Recognition of a putative lactoylglutathione lyase by a helical minibinder

The target is a putative lactoylglutathione lyase from the PVC group of bacteria, and the sequence used may be one domain of it.

Target sequence: MPKLLTSATVLLVRDVHASADYFRDCCGFKYDRFWGEPPSFCMVWRDHLCLMLKQTDQHDMIVPNWKVEEKLWDAYFWVDDADALYEEFKAAGAKMDYGPCDQPYGCREFGIQDLDGHDIAFGQDMDTSAAE

The site is a set of strands and neighbouring loops, met by a helical minibinder of 92 residues.

Starting binder sequence: PSELEKELAVFFSEIAEEYEEADKQGGKEEMSIAFAAAMKLKKRAKEVAKKYSEEETYQAIEDFKERTDDKELKHVANGFEIHADAAFDDLR

Folding the sequences together gives this model.
Amino acid sequence: MPKLLTSATVLLVRDVHASADYFRDCCGFKYDRFWGEPPSFCMVWRDHLCLMLKQTDQHDMIVPNWKVEEKLWDAYFWVDDADALYEEFKAAGAKMDYGPCDQPYGCREFGIQDLDGHDIAFGQDMDTSAAE
Amino acid sequence: PSELEKELAVFFSEIAEEYEEADKQGGKEEMSIAFAAAMKLKKRAKEVAKKYSEEETYQAIEDFKERTDDKELKHVANGFEIHADAAFDDLR
């Protein structure tokens, strides 16, 4: 049976170098190269996840979801240890948005904001945690 | 050079050509070629991790980077290393 294995989130950004460095320095992502002439695209990786960062000069068209729908993220990642990841991001200087907190849908969760205002959440599914 | 470094050198040269082709295209085609190249690096890293030890793999990557002054080949080797890290973590 075919399965979906992972995903890659695509974000429009004002400055691909600054954004790639933010995800590298504050969120533990890695990248090897910028693309374009002048550079306008970068893929940043952590574990098996990819964020694709595409620079645009149309800055007014970069509209994070929360500006349209209150408290709506642009990306959500499930993680194995939300509290540990929160402390890592906070210590590294990420723009912490909220949490960690327990959500009514069973996740231990926190959120960050990127340089362009995109809200990104990281949630640990506590309903699947082994008690035994 | 080790057998793995020789294999990687051929592969990295092929990927570097794809990096160069992506630069020539621009726009949406550039992103597509760049992503395809990254997926090839990921697939090869999984294959290498099944066949060679972690020590052999990182040594070959470092030896390759020391033998070249080509910035593009260093970018490709660094990209391969990113995916090798993930591939070996999966095996632990």
């Amino acid at each position: 049976m075919p399965k979906l294995l992972t995903s890659a989130t695509v974000l429009l950004v004002r400055d691909v170098h600054a954004s790639a460095d933010y995800f590298r320095d504050c969120c533990g992502f890695k990248y090897d190269r910028f693309w374009g002439e002048p550079p306008s695209f970068c893929m940043v990786w952590r574990d098996h996840l990819c964020l694709m960062l595409k620079q645009t000069d149309q800055h007014d068209m970069i509209v994070p979801n929360w500006k349209v729908e209150e408290k709506l993220w642009d990306a959500y990642f499930w993680v194995d240890d939300a509290d540990a990841l929160y402390e890592e991001f906070k210590a590294a200087g990420a723009k912490m948005d909220y949490g960690p907190c327990d959500q009514p849908y069973g996740c231990r969760e926190f959120g960050i904001q990127d340089l362009d205002g995109h809200d990104i959440a990281f949630g640990q599914d506590m309903d699947t945690s082994a008690a035994e | 050079p080790s057998e793995l470094e020789k294999e990687l050198a051929v592969f990295f040269s092929e990927i570097a050509e794809e990096y160069e082709e992506a630069d020539k295209q621009g726009g949406k085609e550039e992103m597509s070629i760049a992503f395809a190249a990254a997926m090839k690096l990921k697939k090869r890293a999984k294959e290498v991790a099944k066949k060679y030890s972690e020590e052999e793999t990182y040594q070959a990557i470092e030896d390759f980077k020391e033998r070249t002054d080509d910035k593009e080949l260093k970018h490709v080797a660094n990209g391969f290393e990113i995916h090798a890290d993930a591939a070996f973590d999966d095996l632990r």

The target's strands supply aromatic and nonpolar side chains, among them F41, M43, W45 and M52. Its loops add the stretch from K30 to E37, which mixes charged and aromatic residues, and the polar pair D47 and H48. All structures and binding effects described here are computed, not measured. Each round applies one or more substitutions to the current lead, the best design up to that point.

Round 1. The substitution E72->R, in binder helix 4, is predicted to diminish binding. The glutamate forms a salt bridge with target R33, whereas the arginine finds no lasting partner, and binder K42 also loses its hydrogen bond to target H48. The likely cause is the charge reversal, which turns an attraction to R33 into a potential repulsion.

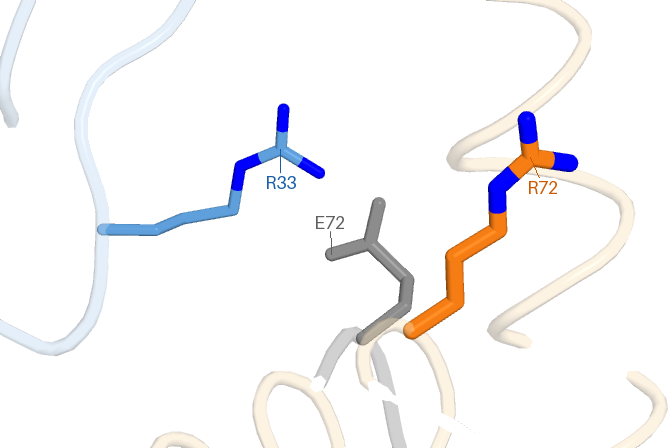
The substitution E72->R beside target R33, with the old side chain in gray, the new one in orange and the target residue in blue. Throughout, dashed lines are the polar contacts of just the one model drawn; a bond that most other predictions lack is treated as absent in the text.

Round 2. With D23->H in helix 1, predicted affinity is lower. The aspartate also pairs with target R33, and the largely neutral histidine keeps no regular contact with the target. Hydrogen bonds from binder Y19 to target D32 and from binder K42 to target H48 disappear too, despite some added packing at both target residues. R33 appears to favor acidic partners.

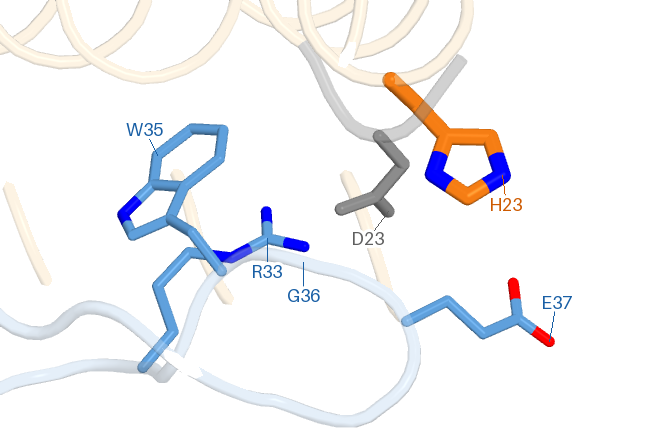
The substitution D23->H with target R33, W35, G36 and E37.

Round 3. Y19->M, also in helix 1, is expected to reduce affinity. Methionine still lies against target R33 and W35, but it cannot reproduce the tyrosine's hydrogen bond to target D32. Nearby, binder A22 leaves W35 and binder D23 loses its salt bridge to R33. New contacts elsewhere do not compensate, which suggests that the ring helps to organize its neighbours.

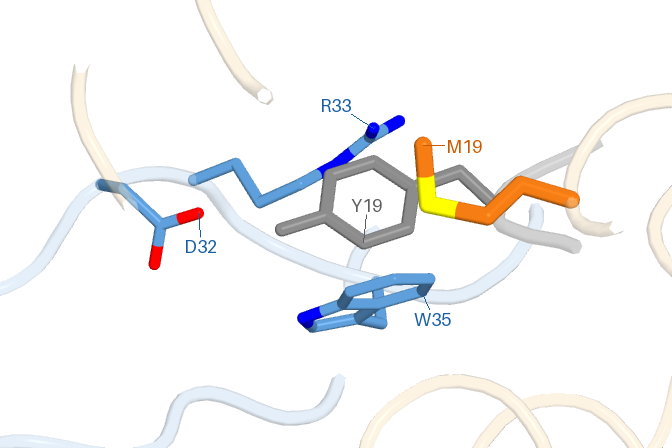
The substitution Y19->M with target D32, R33 and W35.

Round 4. A design combining Y19->F in helix 1 with E72->D in helix 4 is predicted to bind worse. Phenylalanine lacks the hydroxyl available for bonding to target D32, and aspartate has a shorter reach toward target R33. The variant cannot be placed reliably on the target, so its contacts are unknown, and neither substitution can be blamed alone.

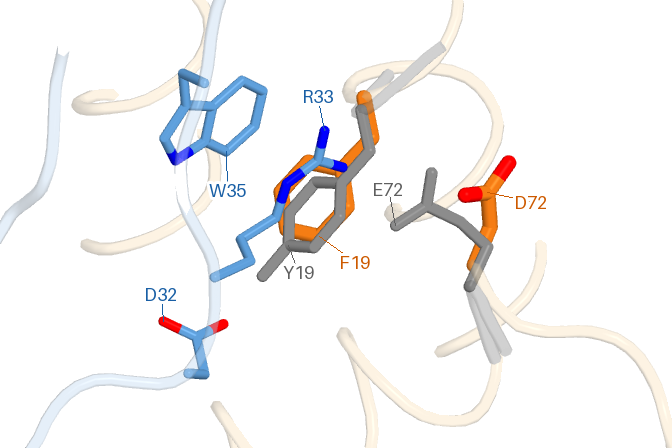
The substitutions Y19->F and E72->D with target D32, R33 and W35.

Round 5. D63->E, in helix 3, leaves predicted affinity essentially unchanged. Neither side chain engages the target in a sustained way, and the charge is conserved, so little effect is a natural result. The starting design remains the current lead.

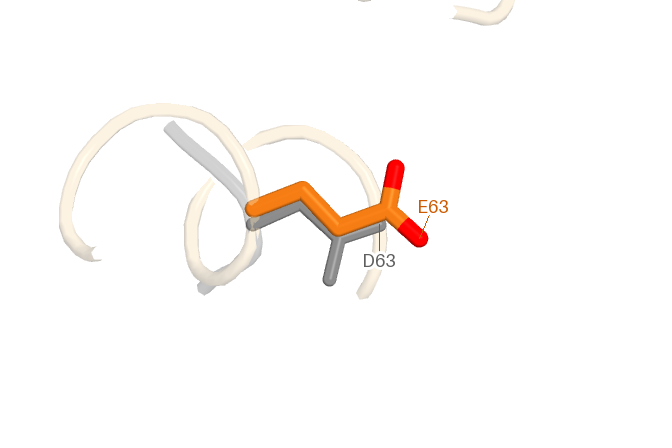
The substitution D63->E, with no target residue near enough to be drawn.

Round 6. Together, H75->R and H83->M in helix 4 are predicted to diminish binding sharply. In the current lead, binder H75 hydrogen-bonds to the backbone of target D32 and rests against R33, while binder H83 lies on target W45. No dependable arrangement of the complex emerges for the variant. An arginine next to R33 could be repelled, but this round does not separate the two substitutions.

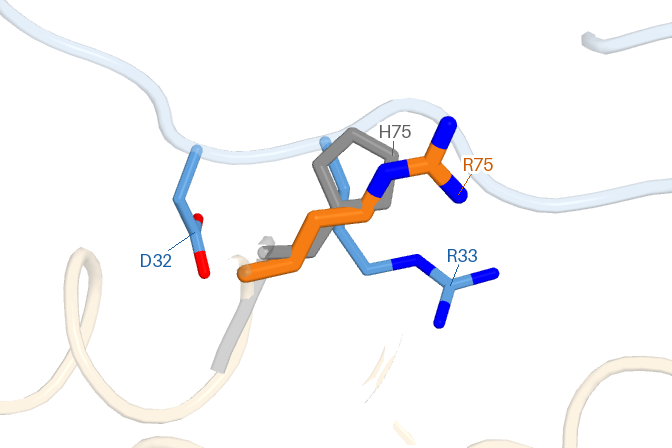
The substitution H75->R with target D32 and R33.

Round 7. After I82->W in helix 4, predicted affinity is lower. The isoleucine fits against target K30, Y31 and W45. Tryptophan keeps K30 and Y31 but exchanges W45 for D32, and binder H75 no longer rests on target R33. The broad indole probably fits this spot less well than a compact, branched side chain.

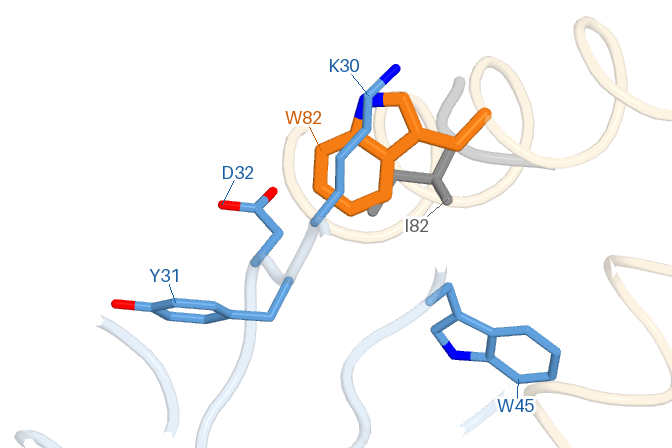
The substitution I82->W with target K30, Y31, D32 and W45.

Round 8. E30->M in helix 2 and H83->M in helix 4 are jointly expected to enhance affinity. Binder E30 touches target W35 and hydrogen-bonds to the backbone of G36, whereas M30 lies across W35, G36 and F41, and binder D23 now bonds to that backbone. Position 83 stays on target W45. Elsewhere, binder I82 gains target D32, and binder K42 trades its hydrogen bond to target H48 for packing. Better nonpolar coverage of W35 and F41 is a plausible benefit, although this round alone cannot divide the credit. The double variant becomes the current lead.

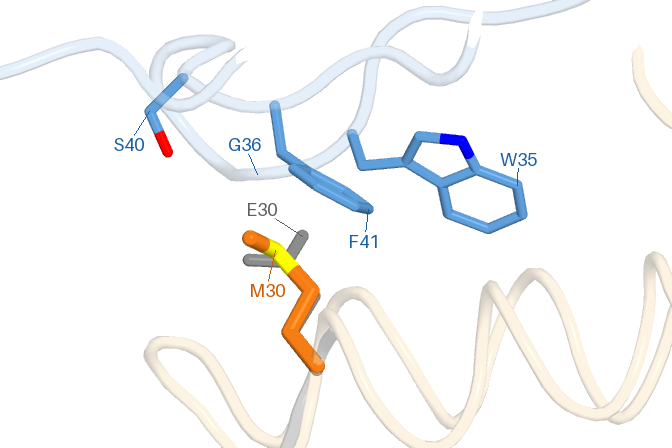
The substitution E30->M with target W35, G36, S40 and F41.

Round 9. The variant with F35->V in helix 2 is predicted to bind worse. The phenylalanine sits against target M43 and M52, which valine only grazes. Binder M30 also comes away from target F41, and binder K42 from target H48. Valine seems too short to cover this nonpolar part of the strands.

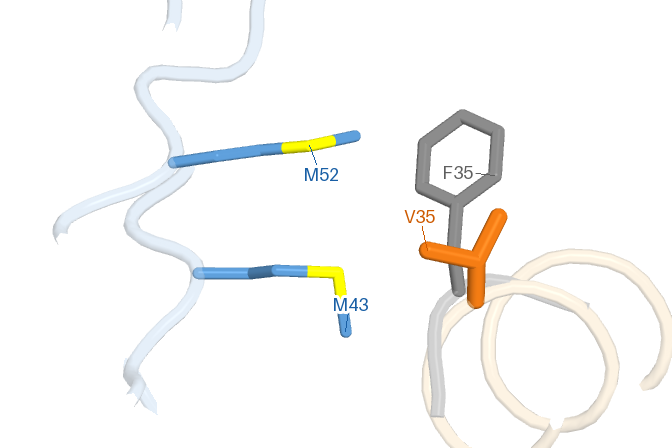
The substitution F35->V with target M43 and M52.

Round 10. Pairing Y19->M in helix 1 with D85->Y in helix 4 is expected to reduce affinity. Position 19 keeps target W35 but gives up R33 and the hydrogen bond to D32. At position 85, a salt bridge to target K30 dwindles to a glancing contact. Y19->M is already unfavorable alone in round 3, so the separate cost of losing that bridge is uncertain.

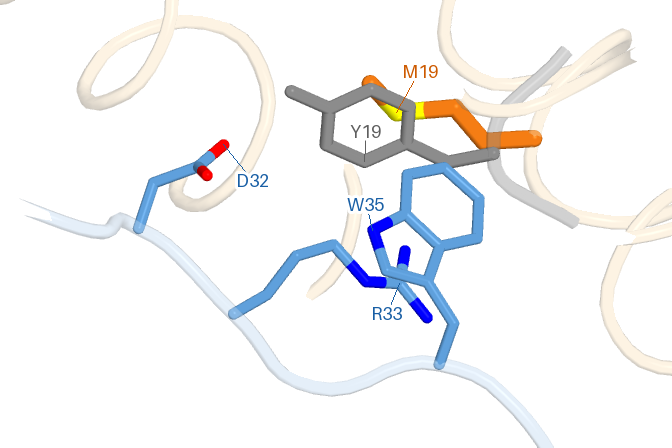
The substitution Y19->M beside target D32, R33 and W35.

Round 11. A22->I, in helix 1, is predicted to boost binding. Both residues contact target W35, but isoleucine presumably covers more of the indole. Binder D23 draws up against target G36 and E37, and binder F35 reaches target W45. The hydrogen bond from binder Y19 to target D32 is lost, so that bond alone is unlikely to explain the value of tyrosine there. The substitution is carried into the current lead.

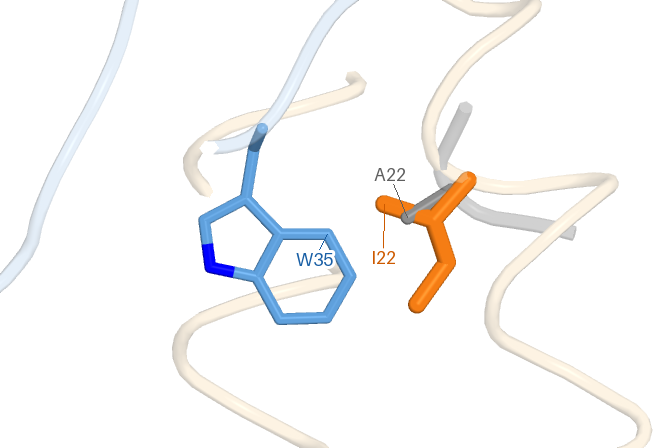
The substitution A22->I with target W35.

Round 12. With N78->D in helix 4, predicted affinity is much lower. Either residue only brushes target D32, and the one contact lost is between binder D23 and target G36, so the contacts do not account for the size of the effect. Repulsion between the new carboxylate and D32 is a possible reason, since charges act without touching.

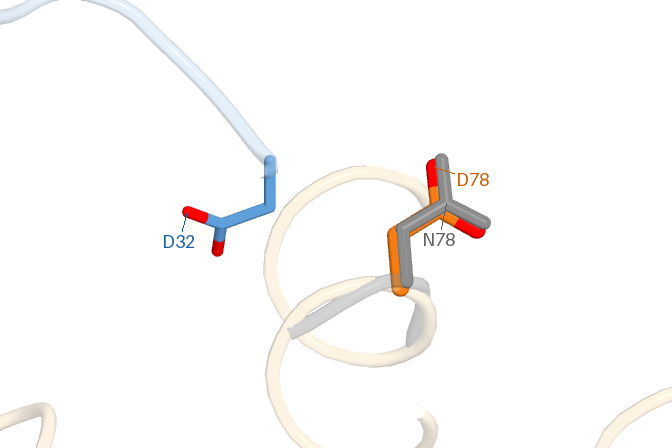
The substitution N78->D with target D32.

Round 13. The helix 2 substitution K42->Q is predicted to diminish binding. In the current lead, the lysine lies against target H48 and again hydrogen-bonds to it, while glutamine merely skims H48 and W45. Binder F35 and A38 gain contacts on the strands, but binder D23 loses its packing against target G36 and E37. The longer lysine may be needed to reach H48.

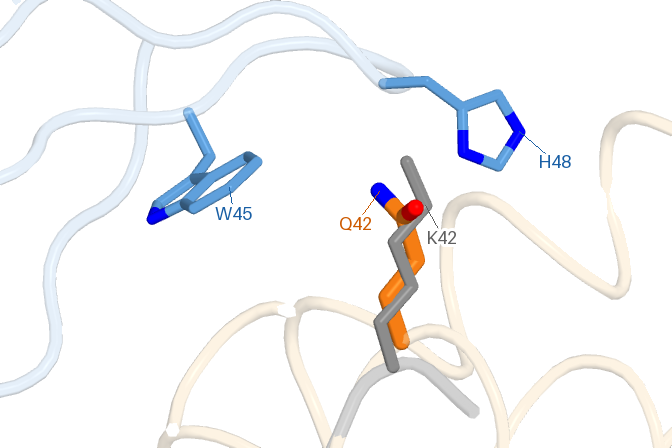
The substitution K42->Q with target W45 and H48.

Round 14. I82->S, in helix 4, is expected to reduce affinity greatly. The isoleucine's packing against target K30, Y31 and W45 shrinks to a faint contact with K30. Small, polar serine probably leaves this surface uncovered. Taken with round 7, the result points to a nonpolar side chain of intermediate size.

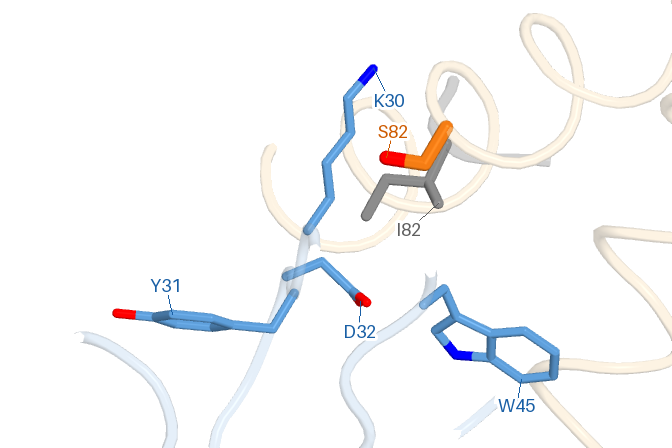
The substitution I82->S with target K30, Y31, D32 and W45.

Round 15. With F35->L in helix 2, the design is predicted to bind far worse. Leucine retains target M43 and M52 but misses W45. Binder K42 also loses its hold on target H48, and binder M30 leaves target G36. Nonpolar character alone seems insufficient here, and the reach and flat face of the ring probably matter.

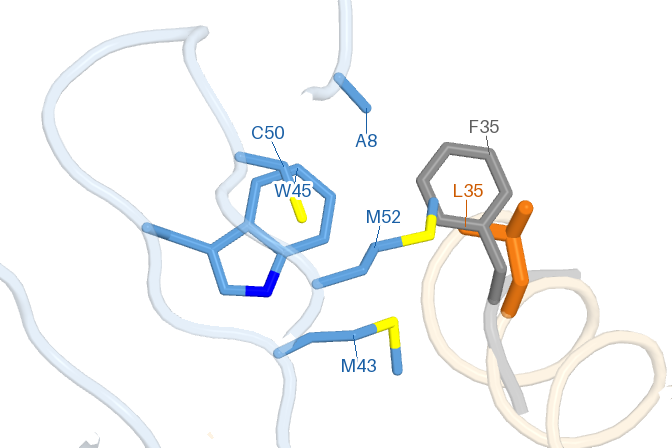
The substitution F35->L with target A8, M43, W45, C50 and M52.

Round 16. D90->P, near the end of helix 4, gives a lower predicted affinity. The aspartate touches and hydrogen-bonds to target H48, whereas proline has no persistent target contact, and binder K42 lets go of H48 as well. Besides removing a hydrogen-bond acceptor, proline may distort the end of the helix.

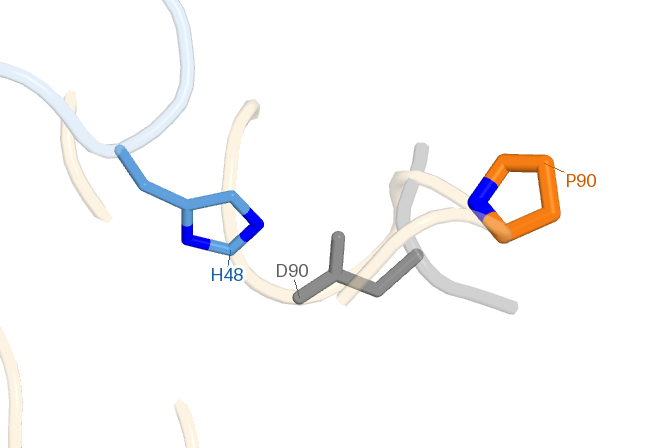
The substitution D90->P with target H48.

Round 17. M83->H, which restores the starting residue in helix 4, is expected to enhance affinity. Both side chains lie on target W45, but with histidine in place binder F35 also reaches target A8 and C50. A ring against W45 may let the neighbouring helix seat more closely. The result also suggests that the gain in round 8 comes from E30->M. This design becomes the current lead.

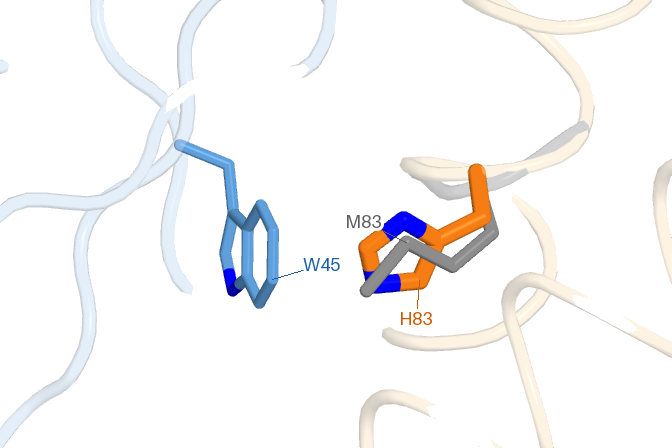
The substitution M83->H with target W45.

Round 18. The substitution A86->Q in helix 4 is predicted to diminish binding severely. Alanine touches target D47, and glutamine keeps that contact while adding packing and a hydrogen bond with target H48. Binder A34 and M39 also gain contacts, yet binder F35 loses target A8, W45 and C50. The larger side chain may shift the binder, gaining a polar contact at the expense of the nonpolar fit.

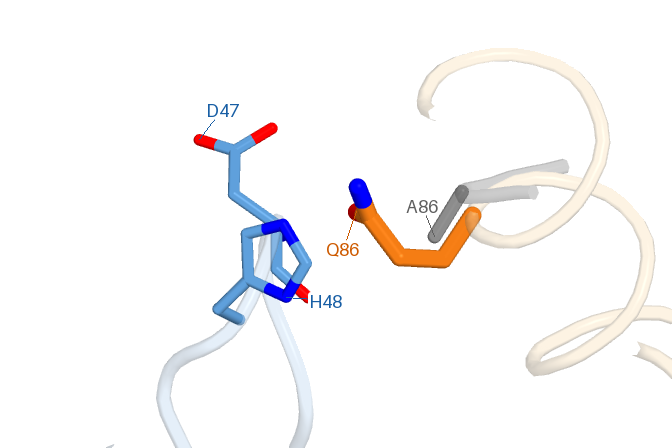
The substitution A86->Q with target D47 and H48.

Round 19. For F35->I in helix 2, predicted affinity is far lower. The phenylalanine spans target A8, M43, W45, C50 and M52, while isoleucine meets only F41 and M52. A new backbone hydrogen bond between binder D23 and target E37 does not make up the difference. As with valine and leucine, a smaller aliphatic side chain appears unable to replace the ring.

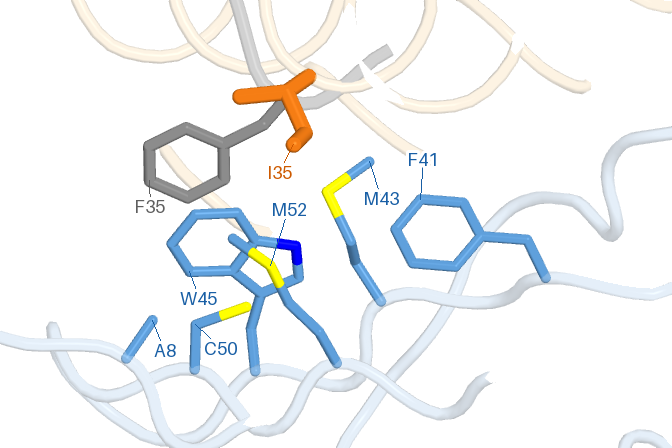
The substitution F35->I with target A8, F41, M43, W45, C50 and M52.

The best design overall is that of round 17. It differs from the start only by A22->I and E30->M, is predicted to bind far better, and has an interface that is modelled with confidence.

Final binder sequence: PSELEKELAVFFSEIAEEYEEIDKQGGKEMMSIAFAAAMKLKKRAKEVAKKYSEEETYQAIEDFKERTDDKELKHVANGFEIHADAAFDDLR

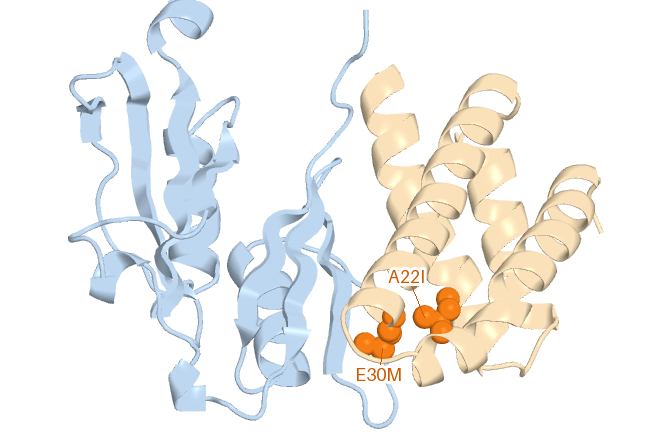
The final complex, with the target in pale blue, the binder in pale orange and the side chains that differ from the start as orange spheres.

Against this target, the predictions favor a closely fitted nonpolar surface. Binder position 35 does best with phenylalanine, spread over target M43, W45, M52 and their neighbours. Isoleucine at 22 and methionine at 30 cover target W35, alongside tyrosine at 19. On helix 4, isoleucine at 82 and histidine at 83 suit target W45, and position 86 is better left as a small alanine.

Around this surface, the predictions favor complementary polar groups: acidic binder residues at 23 and 72 for target R33, and lysine at 42 with aspartate at 90 for target H48. Binder H75 and D85 engage the backbone of target D32 and the charge of target K30, respectively, although neither is tested alone. The changes to avoid are a positive charge facing R33, an acid at 78 near D32, a smaller aliphatic residue at 35, a very small or very bulky one at 82, and proline at 90. An added hydrogen bond is no assurance of higher predicted affinity when the packing of binder F35 suffers.